# A minibinder interface on a Fulvivirga GNAT family N-acetyltransferase

The target was a GNAT family N-acetyltransferase from Fulvivirga.

Target sequence: MSTPVIESERISLMSTTEPDLDFVTVLESHPDNRHYIMTYTREQHLGVIADSNEQHLIIIDKGTNEKAGFVILGGLNNPHHSLELRRIIVDKKGKGLGTETLQLIKKYCFEILQMHRLWLDVVEDNQKAIYIYASAGFKSEGLLREAAIFDREYKSLKLMSILKNEYLAE

Starting binder: NEKFIEIYELIIIVLFGPLSREQKERLLYEIYRLLLQIGNNPNLSEEEREALRDLVVIYNALSEEVDEQ

Structure prediction before any mutation:
């Protein structure tokens, strides 16, 4: 039986397995997700699962026992204890699952992995995601000017982070 | 299975029906929800998994085409 990496009353984060990638690839296909992230091929997702410096997690809604999203973390072996929240996609938007998942990721990062810093980038145009990250305690660090291509346009990436002492003060 | 049949029917309607962009977007969302339900099924055969992957490719092509209209 699989054991959650971490869980709350409402959700579990489970290590992703190859069969789960059927769900993951469908979820990434939705235009609201596809337009704001560089989607991974199935081979790229498998590469993440196999890489000890990365972690691929399925979000399980405990109420329905269904997959509700996924998370990719990077930098597990980072010598500066700086963990990347590379990707978070939640299917049941507007239900608070995204916020609860962020709280679990912060707890996992700072309490289990004993990291110093949790950081992410987000397309500047994605104001909803930026608001959600700020509400979760992430602080803006700067702007990576025209650092990515989405929908054949150069897009700037906002860099955001939260430090361990800030998490502990919450 | 019944969801695969429904997806094929909806794809035909999107491709060949006299639909507005908004109507196509609504049908594409229904296709997406059905695909997602199939992807949540823990008991898919390998044949069903291959069919799902093929349908995701078709969905992506249709979704991109509608976005460009």
């Amino acid at each position: 039986m699989s054991t959650p990496v971490i869980e709350s009353e409402r959700i579990s984060l489970m290590s992703t397995t190859e069969p789960d990638l059927d769900f993951v690839t469908v979820l990434e296909s939705h235009p609201d997700n596809r337009h704001y992230i560089m989607t991974y091929t199935r081979e790229q997702h498998l590469g993440v699962i196999a890489d000890s410096n990365e972690q691929h997690l399925i979000i399980i809604d405990k109420g329905t026992n269904e997959k509700a999203g996924f998370v990719i973390l990077g930098g597990l072996n980072n010598p500066h204890h700086s963990l990347e929240l590379r990707r978070i996609i939640v299917d049941k938007k507007g239900k608070g699952l995204g916020t609860e998942t962020l709280q679990l990721i912060k707890k996992y990062c700072f309490e289990i992995l004993q990291m110093h810093r949790l950081w992410l980038d987000v397309v500047e145009d994605n104001q909803k995601a930026i608001y959600i990250y700020a509400s979760a305690g992430f602080k803006s660090e700067g702007l990576l000017r025209e650092a990515a291509i989405f929908d054949r346009e150069y897009k700037s990436l906002k860099l955001m982070s939260i430090l361990k002492n800030e998490y502990l003060a919450e | 299975n019944e969801k695969f049949i429904e997806i094929y029917e909806l794809i035909i309607i999107v491709l060949f029906g006299p639909l507005s962009r908004e109507q196509k977007e609504r049908l594409l969302y229904e296709i997406y929800r059905l695909l997602l339900q199939i992807g949540n099924n823990p008991n898919l055969s390998e044949e069903e998994r291959e069919a799902l992957r093929d349908l995701v490719v078709i969905y992506n092509a249709l979704s991109e085409e509608v976005d460009e209209q």

All structures and outcomes here were computed, and none rests on a binding measurement.

## The strand contact and the charged patch

The first mutant was Asn40Ala. Asn40, in the binder's second helix, had packed against target Phe23 and Lys67 and hydrogen-bonded to the Lys67 backbone, in a strand. The change was predicted to destabilize the complex. Alanine kept only Phe23, and binder Gly39 also lost its backbone bond to Lys67, suggesting that a longer, polar side chain helped secure this edge.

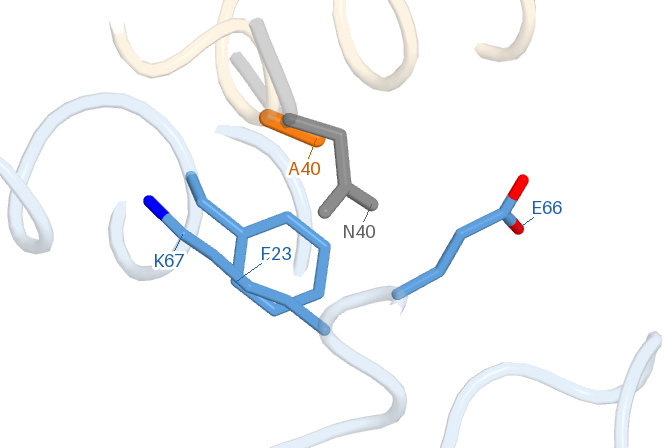
Asn40Ala beside target Phe23, Glu66 and Lys67, with the old side chain gray, the new one orange and target residues blue. Dashes in these pictures mark polar contacts in a single prediction; the discussion ignores those that don't recur across predictions.

In Tyr29Lys/Arg53Lys, the tyrosine had rested on target His30, while the arginine, in the binder's third helix, had paired with target Asp22 and lain against Arg42. The modelled interaction got weaker. Lys29 found no steady partner, and Lys53 stayed near the like-charged Arg42 without the salt bridge. Either loss could have been responsible.

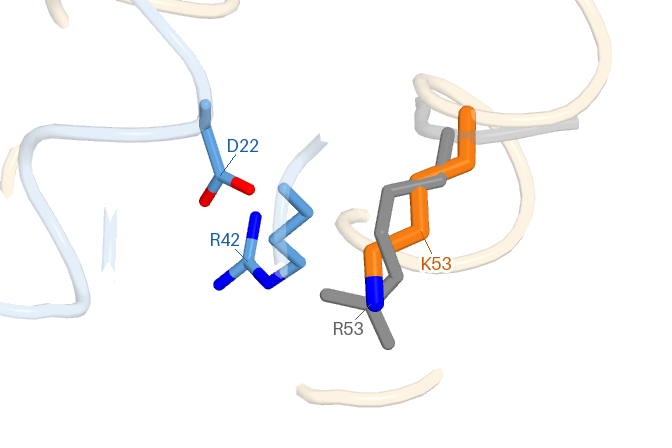
Arg53Lys with target Asp22 and Arg42.

Arg53Glu alone reversed the charge facing target Asp22. Predicted affinity decreased sharply. The glutamate sat near Asp22, and binder Arg49 lost its salt bridge to target Glu18. Repulsion between the carboxylates probably disturbed the wider patch.

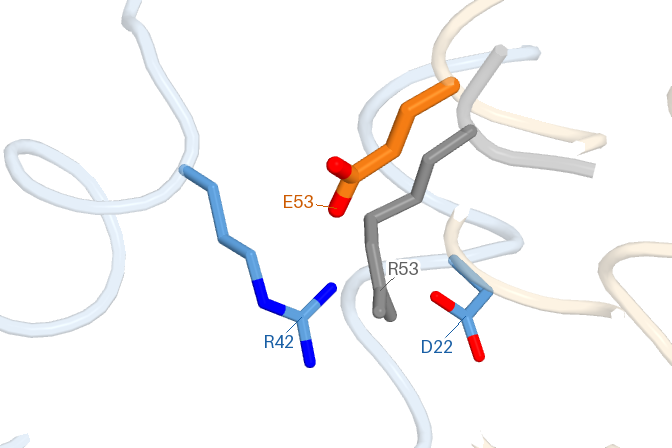
Arg53Glu with target Asp22 and Arg42.

## The nonpolar face of the target helix

Tyr32Leu/Leu36Glu altered two residues in the binder's second helix. Both had covered target Val26 and Leu27, with Tyr32 also reaching His30 and Leu36 reaching Phe23 and Asp91. The pair was predicted to be strongly deleterious, and no reliable binding arrangement emerged. Placing a charge against nonpolar side chains was a plausible cause, as was losing the ring.

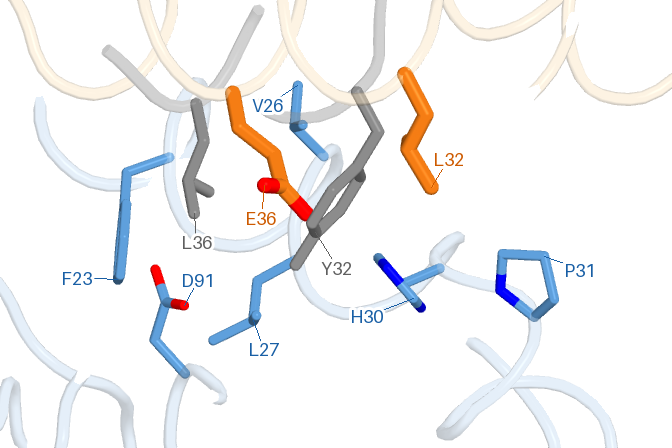
Tyr32Leu/Leu36Glu with target Phe23, Val26, Leu27, His30, Pro31 and Asp91.

Tyr32His/Ser63Asn changed the same ring along with a serine that had hydrogen-bonded to target Arg34. Predicted affinity was essentially unchanged, and the parent was kept. His32 packed on target Val26 and His30 and bonded to Ser29 and the Val26 backbone, while Asn63 preserved the Arg34 bond. These conservative replacements may have offset small losses elsewhere.

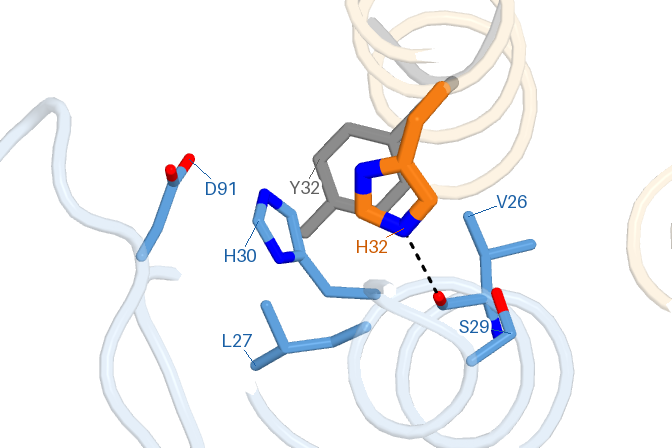
Tyr32His with target Val26, Leu27, Ser29, His30 and Asp91.

Leu35Met replaced another second-helix residue lying on target Val26. This mutant outperformed its parent in silico and took its place. Methionine kept the contact, binder Leu52 and Val56 joined it on Val26, and Arg49 packed against target Asp22. The flexible, unbranched side chain may have let the third helix settle closer.

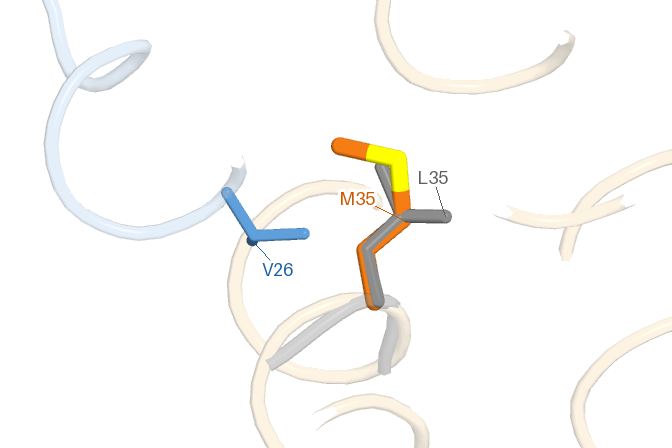
Leu35Met with target Val26.

## Side chains bordering the nonpolar face

Arg53Leu removed the charge that had paired with target Asp22 beside Arg42. The modelled interaction got much weaker. Leucine only grazed target Thr25, and binder Arg49 lost its salt bridges to Glu18 and Asp22. A bulky nonpolar group apparently suited this charged patch poorly.

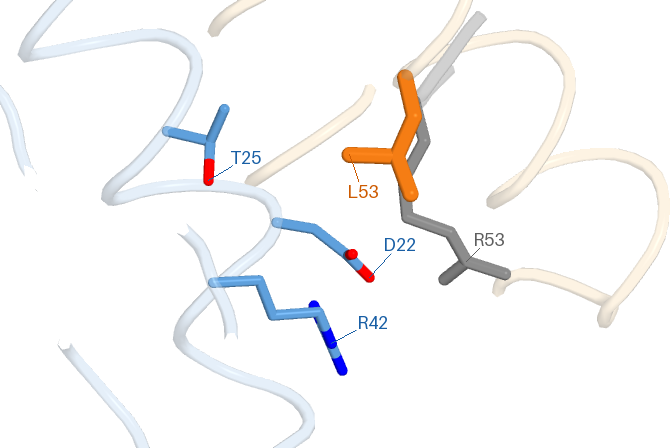
Arg53Leu with target Asp22, Thr25 and Arg42.

Tyr32Phe took the hydroxyl off the ring that lay across target Val26, Leu27 and His30. It was predicted to be neutral and was not adopted. Phenylalanine made the same contacts, so the ring seemed sufficient in this parent.

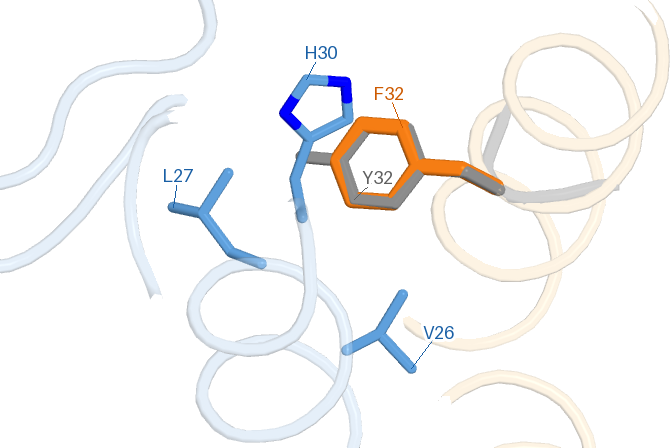
Tyr32Phe with target Val26, Leu27 and His30.

Asn40Gln/Tyr59Val lengthened the amide beside target Phe23 and Lys67 and removed a ring that had packed on target Ser29. The pair was predicted to stabilize the complex, and it became the parent. Gln40 kept the earlier contacts and added target Glu66, whereas Val59 had no lasting partner. Binder Tyr29 gained target Pro31 and Asp32, Tyr32 left Val26, and Arg33 lost its salt bridge to target Asp91. The binder appeared to have shifted toward the loop following the target helix, though neither change could be credited alone.

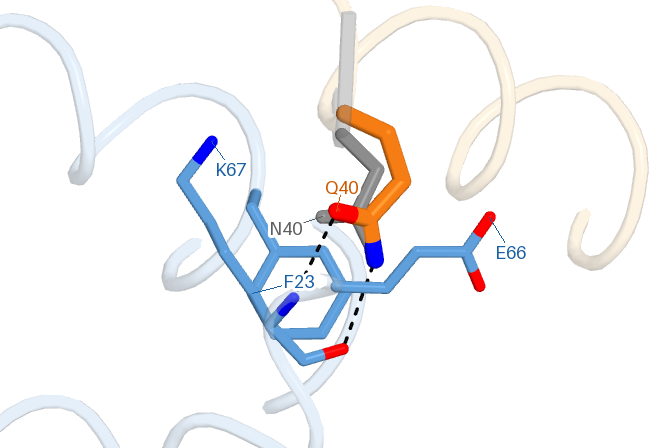
Asn40Gln with target Phe23, Glu66 and Lys67.

Glu64Asp shortened a third-helix acid that had only brushed target Arg34. Predicted affinity held about level, so the parent stayed. Asp64 formed a salt bridge with Arg34, but binder Asp67 lost its bonds to Arg34 and target His35. One acid had apparently just taken over from another.

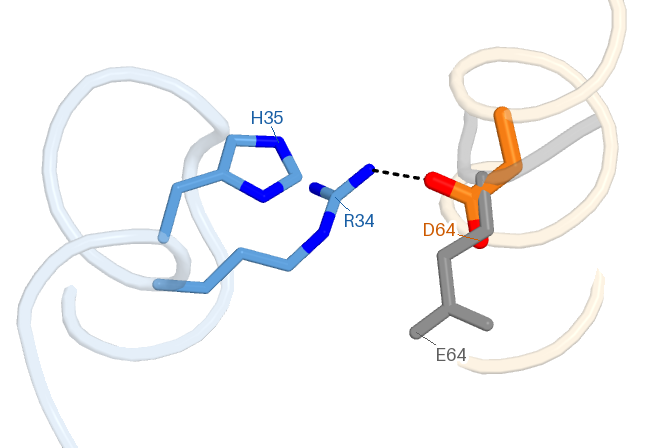
Glu64Asp with target Arg34 and His35.

Leu36Ala trimmed the side chain covering target Phe23, Val26 and Leu27. The mutant underperformed in silico. Alanine scarcely reached Phe23 and Val26, presumably leaving this nonpolar surface poorly buried.

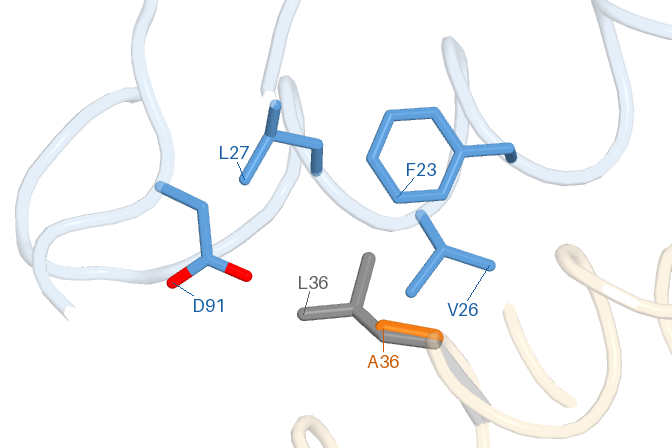
Leu36Ala with target Phe23, Val26, Leu27 and Asp91.

Next came Arg53Ala. In this parent the arginine still lay against target Arg42 but no longer bridged to Asp22. The change was predicted to be neutral and was not kept. Alanine made no steady contact, and a few polar links elsewhere lapsed, including that of binder Arg49 to target Glu18. Without its salt bridge, the arginine may have offered little beyond packing offset by repulsion.

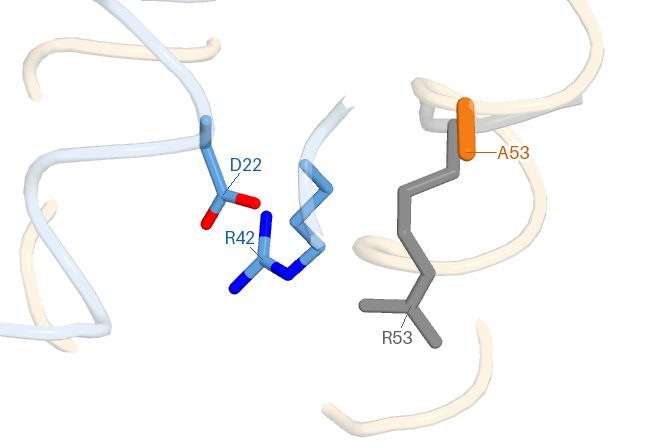
Arg53Ala with target Asp22 and Arg42.

Tyr32Ile/Gly39Tyr replaced a ring that now touched target His30, Pro31 and Arg34, and a glycine whose backbone bonded to target Lys67. Predicted affinity decreased steeply, and the binder could not be placed with confidence. Lost ring packing or crowding at the close glycine contact could each have explained this.

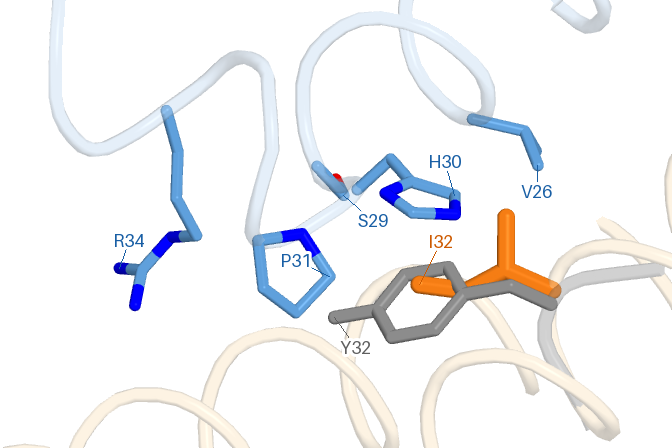
Tyr32Ile with target Val26, Ser29, His30, Pro31 and Arg34.

Met35Gln/Glu64Asp put an amide in place of the methionine on target Val26 and again shortened the acid at the edge of target Arg34. Together they were predicted to destabilize the complex severely. Gln35 still touched Val26, and Asp64 again took Arg34 from binder Asp67. Because Glu64Asp alone had been neutral in this parent, glutamine was the likelier cause, probably by burying a polar group against valine.

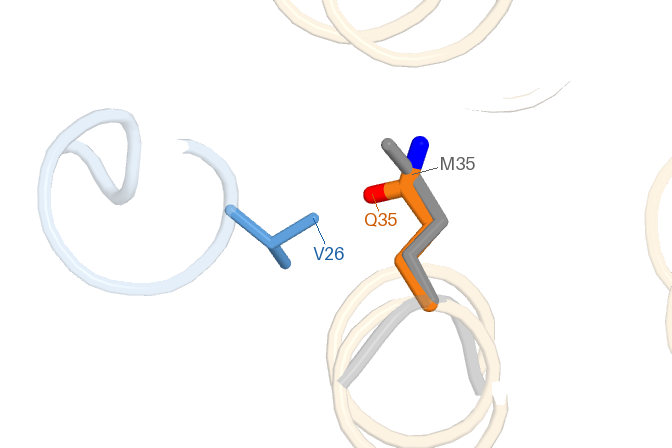
Met35Gln with target Val26.

## The third helix and the loop around target Arg34

Arg53Asp/Asp67Val changed the arginine beside target Arg42 and the acid near the binder's C-terminus that engaged target Arg34 and His35. The modelled interaction got weaker. Asp53 gained a salt bridge to Arg42, but Val67 made no stable contact and binder Arg49 lost target Glu18. The new ion pair seemingly could not make up for these losses, although the two changes were not separated.

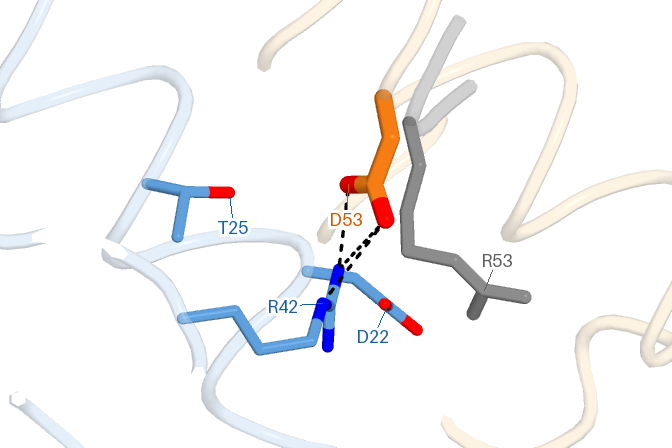
Arg53Asp with target Asp22, Thr25 and Arg42.

In Asn60Val/Asp67Glu, the asparagine had hydrogen-bonded to target Ser29, and the aspartate had held target Arg34 and His35. This combination was predicted to be beneficial and was carried forward. Val60 packed against Arg34, Glu67 retained both polar links, and binder Tyr32 traded its bond to Arg34 for one to the Ser29 backbone. Arginine offers a nonpolar stem as well as a charged tip, and the pair may have exploited both.

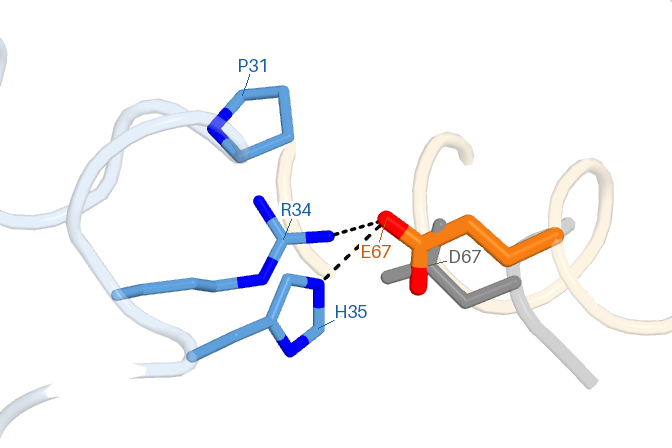
Asp67Glu with target Pro31, Arg34 and His35.

## The ring at binder position 32

Tyr32Phe was then tested in the new parent, where the tyrosine packed on target Ser29, His30 and Pro31 and bonded to the Ser29 backbone. This time predicted affinity decreased. Phenylalanine kept the packing but could not make the hydrogen bond, suggesting that the hydroxyl mattered once it had this partner.

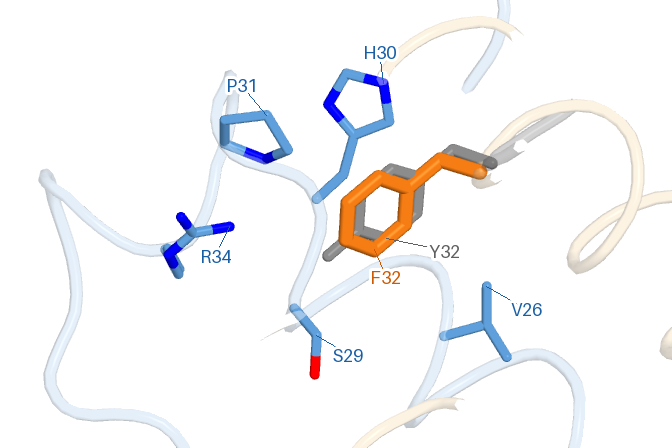
Tyr32Phe with target Val26, Ser29, His30, Pro31 and Arg34.

Tyr32Gln/Glu67Phe replaced that tyrosine and the acid bound to target Arg34 and His35. The mutant underperformed badly in silico, yielding no dependable model of the complex. It had given up both ring packing and a salt bridge along one loop, and their shares were unclear.

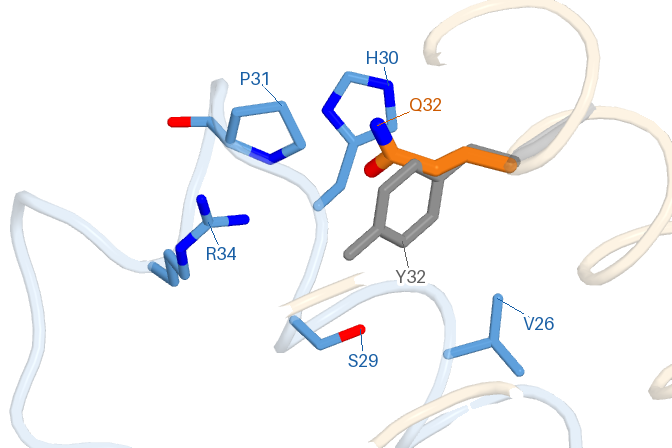
Tyr32Gln, laid onto the parent's pose, with target Val26, Ser29, His30, Pro31 and Arg34.

Tyr32Lys/Ser63Val changed the tyrosine on target Ser29, His30 and Pro31 together with the serine bonded to target Arg34. It was predicted to be highly deleterious, and the binder's position was again uncertain. Lysine lacks a flat packing face and valine's side chain cannot hydrogen-bond, so both may have contributed.

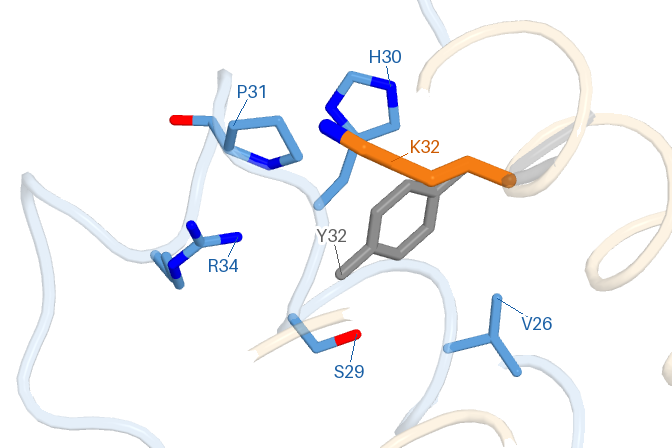
Tyr32Lys, laid onto the parent's pose, with target Val26, Ser29, His30, Pro31 and Arg34.

## What the target asks of a binder

The best design carried Leu35Met/Asn40Gln/Tyr59Val/Asn60Val/Asp67Glu. It far outperformed the starting binder in silico, and its interface was predicted with confidence.

Final binder: NEKFIEIYELIIIVLFGPLSREQKERLLYEIYRLMLQIGQNPNLSEEEREALRDLVVIVVALSEEVEEQ

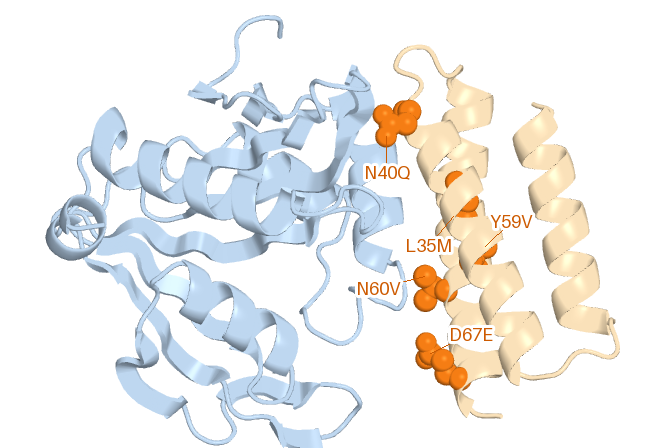
The final complex, with the target pale blue, the binder pale orange and side chains that differ from the start as orange spheres.

The predictions favored nonpolar cover for target Phe23, Val26 and Leu27, supplied by binder Met35 and Leu36 with support from Leu52 and Val56. Along target Ser29 to Asp32, they favored aromatic rings at binder positions 29 and 32, with the Tyr32 hydroxyl mattering when it reached the Ser29 backbone. Every mutant with a non-aromatic residue at 32 lost its defined pose, though each carried a second change.

Around this core, the preferred design held the target's Lys67 backbone with Gly39 and an amide at 40, and paired Arg49 with target Glu18 and Asp22. It met target Arg34 with Val60, a small polar residue at 63 and an acid at 67, which also bonded to target His35. Another acid bridging to Arg34 brought no predicted gain when it displaced the first.

The predictions argued against glutamine at 35, alanine at 36 or 40, and glutamate or leucine at 53, although alanine was tolerated at 53 once the Asp22 salt bridge had gone. On the weaker evidence of paired changes, they also disfavored a charge at 36, bulk at 39 and a nonpolar residue at 63 or 67.